# Design review: a minibinder against an Omnitrophica nucleotidyltransferase

The starting design was a 72-residue minibinder that laid its second helix across a nucleotidyltransferase from an Omnitrophica bacterium. All structures here, and every gain, loss or tie, were estimated by computation rather than measured.

Target sequence: MVKKAEEVDSLIKSFAEELKKEIPVQKIYLFGSYATGNPEPGSDIDLIVVSSFFAKGRHISHMQYLFRKASKISTLIEPIPATPSEVKNPDKRVFIGQIIKTAKSYNFALK

Starting binder: DPDEAADAKITLNTDLPTDRLYVIRRVRRAARRKGSLAAARRRFRKMTRRASPEARRELRSLFRSLFGVDVD

In silico complex, binder last:
């Protein structure tokens, strides 16, 4: 069943709160079919998770960490790690630069 | 498939680490939807066809990390 926008927002916020227990979360971008308004039953919730924690270590380890945390919330959540510098002024020729223009952003206060 | 349609509009540069993560994520999606490692391997080969030798080596390592087997 296609999830309503309110349900998607709630899942994203729950995911962010789970992450905040262990890492700072500066921003989450929603992209893909739920962001463009054309989801179907079984569509993934495609997220970019922006955290300064991802500035150290290997990208694959960060992605695996995010998959593990997402599974506690919903198996539809498909996260990608990014650093604040990678999203600040991204090159439009790379994946992140292509996505951010149409992504829905969720901002989180650091505390 | 709207996820596939949205993905098809994205140009990837496999010389970039974050774009490699997106490649592996799309390969994982193919495996989940088809219930088959063969589908993951087909998607991997298609998406890495133009990758440099270095990029392909890293992408094979990412595949191994994610699936626990070599892509071959």
């Amino acid at each position: 069943m296609v999830k309503k926008a309110e349900e998607v927002d709630s899942l994203i916020k729950s995911f962010a709160e789970e992450l905040k227990k262990e890492i700072p979360v500066q921003k989450i971008y929603l992209f893909g079919s739920y962001a463009t308004g054309n989801p179907e039953p079984g569509s993934d919730i495609d997220l970019i998770v922006v955290s300064s924690f991802f500035a150290k270590g290997r990208h694959i380890s960060h992605m695996q960490y995010l998959f593990r945390k997402a599974s506690k919330i919903s198996t539809l959540i498909e996260p990608i790690p990014a650093t604040p510098s990678e999203v600040k002024n991204p090159d439009k020729r790379v994946f992140i630069g292509q996505i951010i223009k149409t992504a829905k952003s969720y901002n989180f206060a650091l505390k | 498939d709207p996820d596939e349609a949205a993905d098809a509009k994205i140009t990837l540069n496999t010389d970039l680490p974050t774009d490699r993560l997106y490649v592996i994520r799309r390969v994982r999606r193919a495996a989940r939807r088809k219930g088959s490692l063969a589908a993951a391997r087909r998607r991997f080969r298609k998406m890495t066809r133009r990758a440099s030798p270095e990029a392909r080596r890293e992408l094979r390592s990412l595949f191994r990390s994610l699936f626990g087997v070599d892509v071959d």

Early in helix 2, the binder's Leu21 and Tyr22 met a largely hydrophobic target surface that included Phe31, Met63, Pro81 and Phe95. Further along, binder arginines 25, 28, 29, 32 and 33 faced an acidic patch formed by the target's Asp44, Asp46 and Glu78. Helix 1, the loop after it and helix 4 supplied the flanking contacts. This design was the first baseline.

## The loop and the acidic patch

The first mutant carried T11K, at a binder loop threonine whose backbone hydrogen-bonded to the target's Gln98. It came out level with the baseline in the prediction and was not kept. Lysine made the same bond, as expected of a contact that uses the main chain.

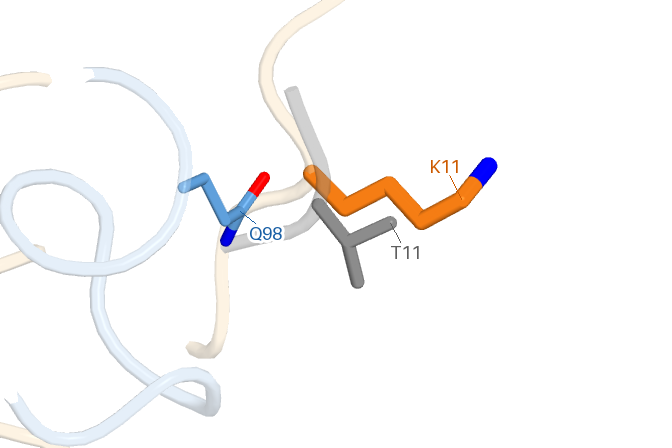
T11K beside the target's Gln98, with the old side chain in gray, the new one in orange and the target in blue. Throughout, dashed lines are the polar contacts of just the one model drawn; the description keeps to bonds found in a majority of the models.

D3N and R28D were tried together. The binder's Asp3 had hydrogen-bonded to the target's Ser33 and Asp44 backbone, close to the like charges of Asp44 and Asp46, while binder Arg28 had rested on target Phe67 and paired with Glu78. The mutant fell far behind in the prediction and was dropped. It could not be placed reliably on the target. An aspartate facing Glu78 may have been repelled, but neither substitution was tested alone.

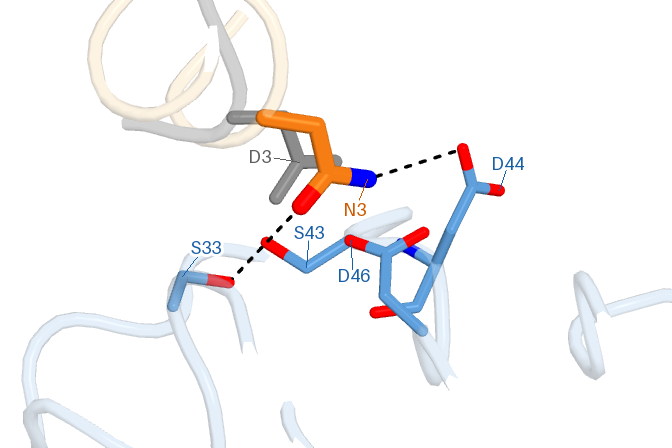
The D3N site with target residues Ser33, Ser43, Asp44 and Asp46.

R25M replaced a helix 2 arginine that formed salt bridges with the target's Asp46 and Glu78, hydrogen-bonded to the Glu78 backbone and lay against Ile80. This mutant came out far ahead in the prediction and became the baseline. Methionine fitted against target Met63, Glu78 and Ile80, and the binder's Leu21 now reached Ile80 too. The position bordered both acidic and hydrophobic surface, so a flexible nonpolar chain probably filled it without the cost of partly burying a charge.

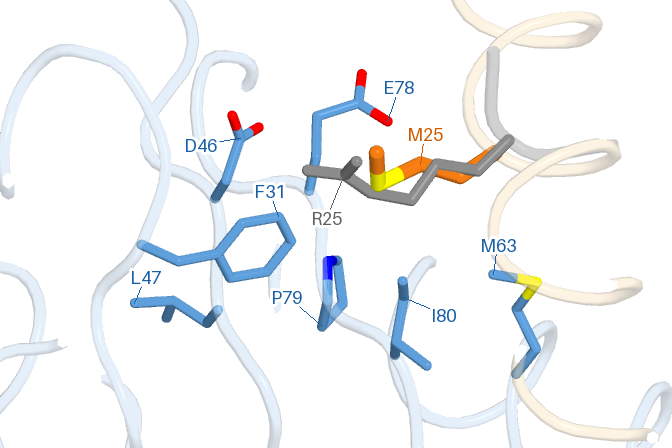
R25M among the target's Phe31, Asp46, Leu47, Met63, Glu78, Pro79 and Ile80.

## The target's Phe95 region and Glu40 loop

The next mutant combined D19F and Y22I in helix 2. Asp19 had touched the target's Phe95 and hydrogen-bonded to its backbone, and Tyr22 had sat among target Phe31, Ile80 and Phe95. The prediction put the pair far behind, with no dependable bound arrangement, and it was discarded. Losing the hydrogen bond, removing the tyrosine ring or crowding position 19 could each have contributed.

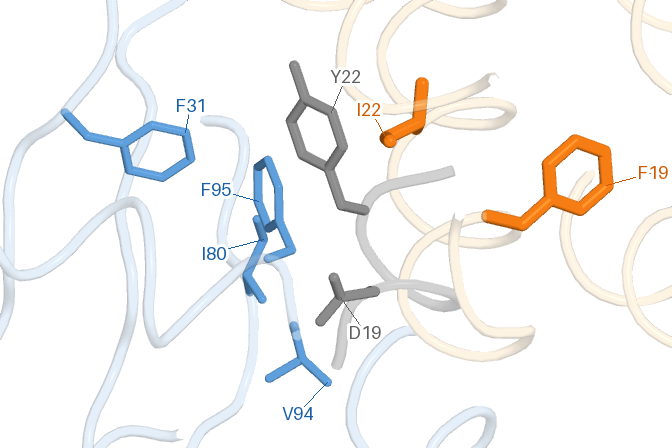
D19F and Y22I with the target's Phe31, Ile80, Val94 and Phe95.

P2Y changed a helix 1 proline that leaned on the target's Glu40. It came out behind in the prediction, so proline stayed. Tyrosine touched both Glu40 and Asn38 on the target, and these contacts did not explain the setback.

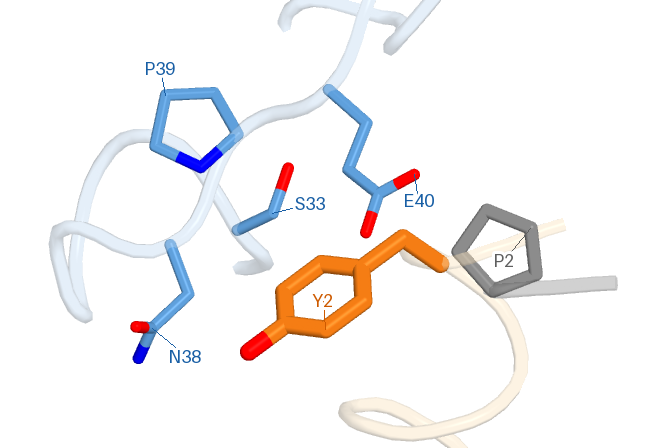
P2Y near target residues Ser33, Asn38, Pro39 and Glu40.

In the binder loop before helix 2, L16Y replaced a leucine resting on the target's Val94. The mutant moved ahead in the prediction and was adopted as the baseline. Tyrosine had the same partner. Its ring may have covered Val94 better while offering a hydroxyl to solvent, though no new contact accounted for the gain.

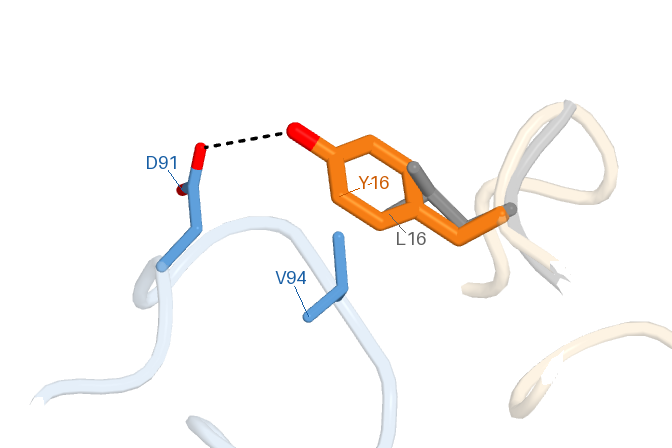
L16Y beside the target's Asp91 and Val94.

Y16N and P17G then altered that tyrosine, on target Val94, and the neighbouring proline, on target His59. The predicted result was a tie, and the baseline stood. Asparagine still met Val94, while glycine only grazed His59. The binder's Thr18 picked up target Phe95, and its Pro2 shifted from target Glu40 to Gly42 and Ser43. These adjustments may have offset the smaller side chains, so a ring at position 16 did not appear essential.

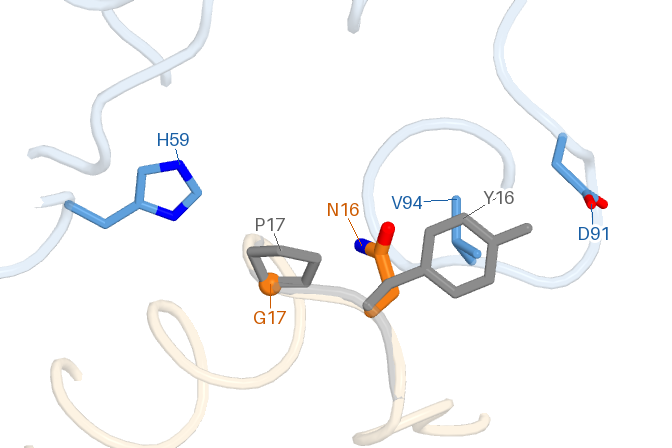
Y16N and P17G with target residues His59, Asp91 and Val94.

## The target's Asp44 and the helix bearing Ile60

R29N exchanged a helix 2 arginine that lay against the target's Asp44 and formed salt bridges with it and Asp46. It finished behind in the prediction and was set aside. Asparagine managed only a hydrogen bond to Asp44, and the binder's Met25 lost touch with target Met63. A short neutral amide probably lacked the reach and charge that suited this patch.

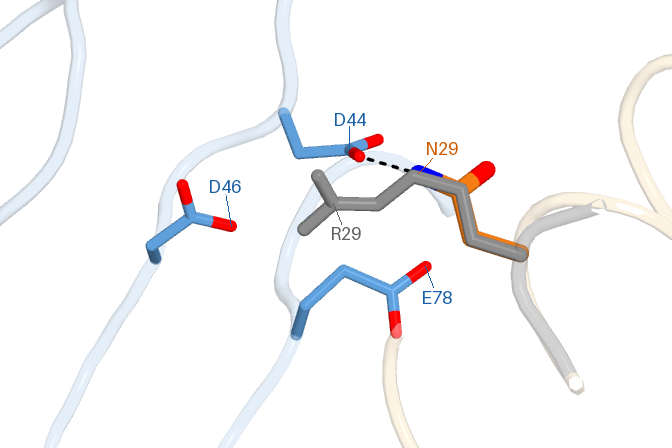
R29N facing the target's Asp44, Asp46 and Glu78.

On helix 4, L66F replaced a leucine that by now only brushed the target's Gln64 and Phe67. The mutant came out neither ahead nor behind in the prediction and was not retained. Phenylalanine lay against target Ile60, Met63, Gln64 and Phe67, and the binder's Arg29 gained a salt bridge to target Glu78, yet the broader contact brought no clear benefit.

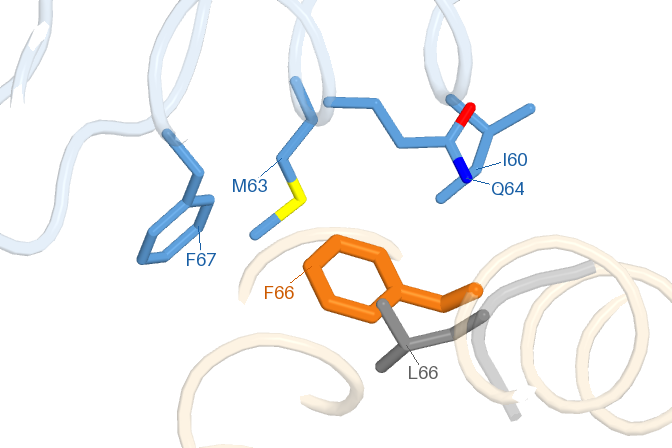
L66F with the target's Ile60, Met63, Gln64 and Phe67.

L66I put a β-branched side chain in place of the same lightly engaged leucine. The prediction was again level, and leucine remained. Isoleucine touched the target's Ile60 and Gln64, suggesting that this edge accepted different hydrophobic shapes without much preference.

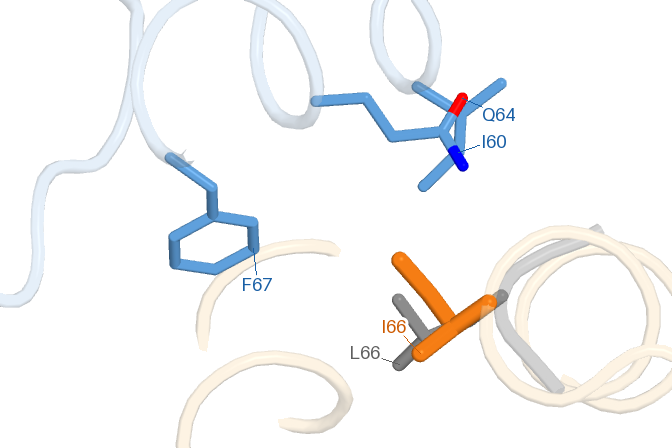
L66I with the target's Ile60, Gln64 and Phe67.

I24M in helix 2 came with L62D in helix 4. Ile24 had only skimmed the target's Ile60 and Met63, while Leu62 had rested on Ile60. Together they came out ahead in the prediction, and both entered the baseline. Met24 and Asp62 each contacted target Ile60, as did the binder's Leu21, and binder Arg29 formed a salt bridge with target Glu78. Methionine's reach may have improved the packing, or aspartate may have suited a partly exposed site near target Arg58. The credit could not be divided.

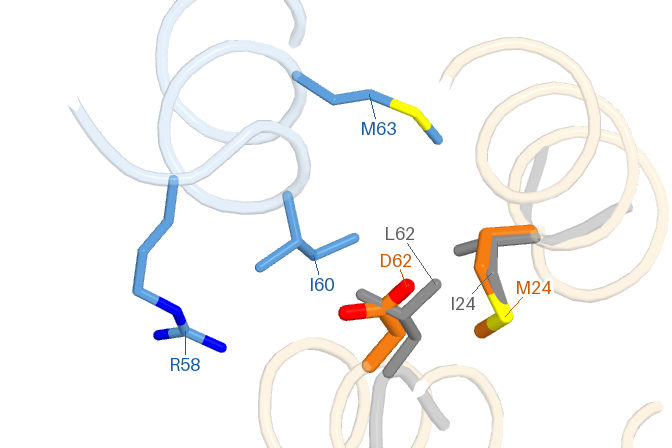
I24M and L62D around target residues Arg58, Ile60 and Met63.

## The target's Phe95 backbone and the rim

D19M changed the binder aspartate that sat against the target's Val94 and Phe95 and hydrogen-bonded to the Phe95 backbone. The prediction placed it behind the baseline, and it was not kept. Methionine still touched both residues but lost the hydrogen bond, and the binder's Arg33 lost its bond to the target's Gly42 backbone. Nonpolar contact apparently could not replace a well-placed acceptor for a backbone amide.

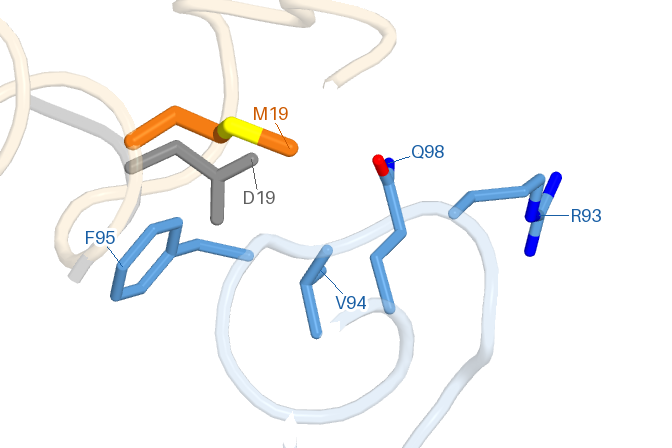
D19M beside the target's Arg93, Val94, Phe95 and Gln98.

Another mutant paired D3S with R33Q. The binder's Asp3 had hydrogen-bonded to target Ser33 and the Asp44 backbone, and its Arg33 had bonded to the target's Gly42 backbone and formed a salt bridge with Asp44. The pair drew level in the prediction and was not carried forward. Serine had no lasting target contact, glutamine hardly reached Asp44, and binder Ile10 left target Ile99. Relief of the repulsion between Asp3 and the acidic patch may have balanced these losses, or the contacts may have mattered little.

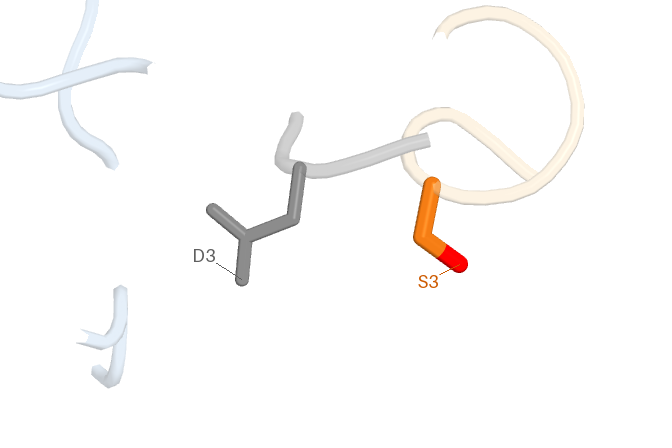
D3S, with the old binder laid onto the new pose and no target residue near enough to be drawn.

S61R lengthened a helix 4 serine that just reached the target's Arg58. The prediction showed no real change, and serine stayed. The new arginine lay against Arg58, where the like charges may have cancelled any benefit of added contact.

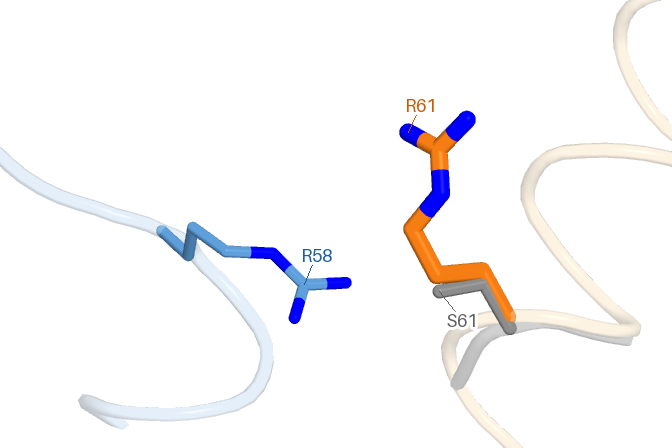
S61R next to the target's Arg58.

R33K swapped the binder arginine that engaged the target's Gly42 backbone and Asp44 for another basic residue. It came out even in the prediction, leaving the baseline unchanged. Lysine reproduced the hydrogen bond and the salt bridge, which suggested that the guanidinium group was dispensable here.

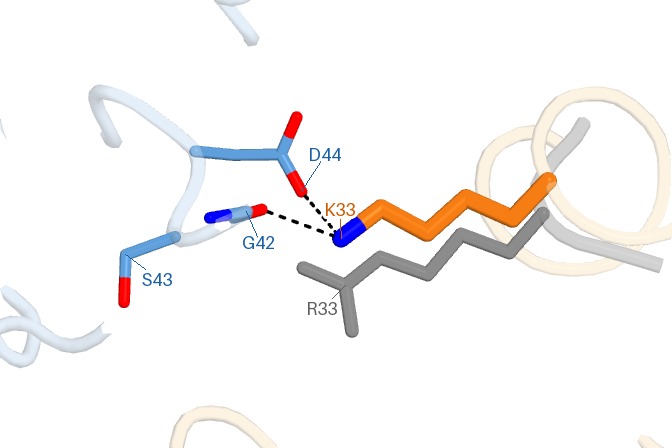
R33K with target residues Gly42, Ser43 and Asp44.

D19A trimmed the binder aspartate that touched target Val94 and bonded to the Phe95 backbone. This mutant came out behind in the prediction and was dropped. Alanine contacted only Phe95, without the hydrogen bond, and the binder's Thr11 lost its backbone bond to target Gln98. With both a long and a short nonpolar replacement trailing, the missing polar group was the likeliest common cause.

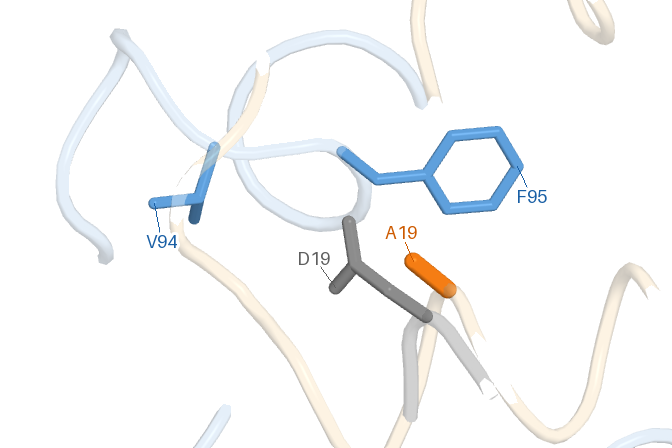
D19A beside the target's Val94 and Phe95.

L66Y replaced the helix 4 leucine, which in this baseline rested on the target's Gln64. The mutant tied in the prediction and was not adopted. Tyrosine kept that contact and added target Met63, consistent with a tolerant position where extra bulk earned little.

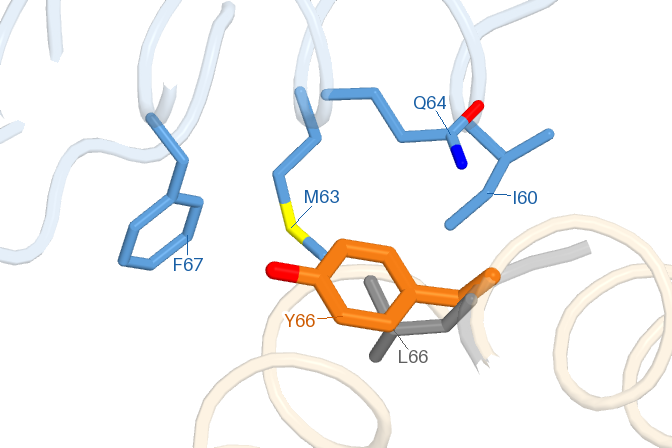
L66Y with the target's Ile60, Met63, Gln64 and Phe67.

## The interface as a whole

The best design carried L16Y, I24M, R25M and L62D. It came out far ahead of the start in the prediction, and its interface was modelled with confidence.

Final binder: DPDEAADAKITLNTDYPTDRLYVMMRVRRAARRKGSLAAARRRFRKMTRRASPEARRELRSDFRSLFGVDVD

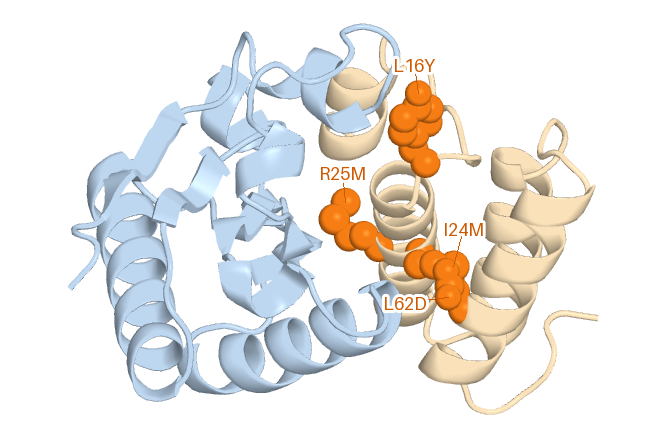
The final complex, with the target in pale blue, the binder in pale orange and side chains that differ from the start as orange spheres.

The predictions favored a binder helix that was nonpolar against the target's Ile60, Met63 and Ile80 and basic against its Asp44, Asp46 and Glu78. Methionine at binder position 25 gave the clearest single gain, despite the salt bridges it removed. The binder's Leu21 and Tyr22 lay beside it in the core, though neither was varied alone. Binder position 29 did better with arginine than asparagine, and position 19 favored an aspartate able to bond to the target's Phe95 backbone. Tyrosine was preferred to leucine at binder position 16, and Met24 and Asp62 helped as a pair.

The substitutions to avoid, by these predictions, were nonpolar residues at binder position 19, a short neutral one at 29, tyrosine at 2 and, above all, the pairs D3N with R28D and D19F with Y22I. Binder positions 11, 33, 61 and 66 tolerated the changes tried, but added contact along that rim gave no predicted advantage.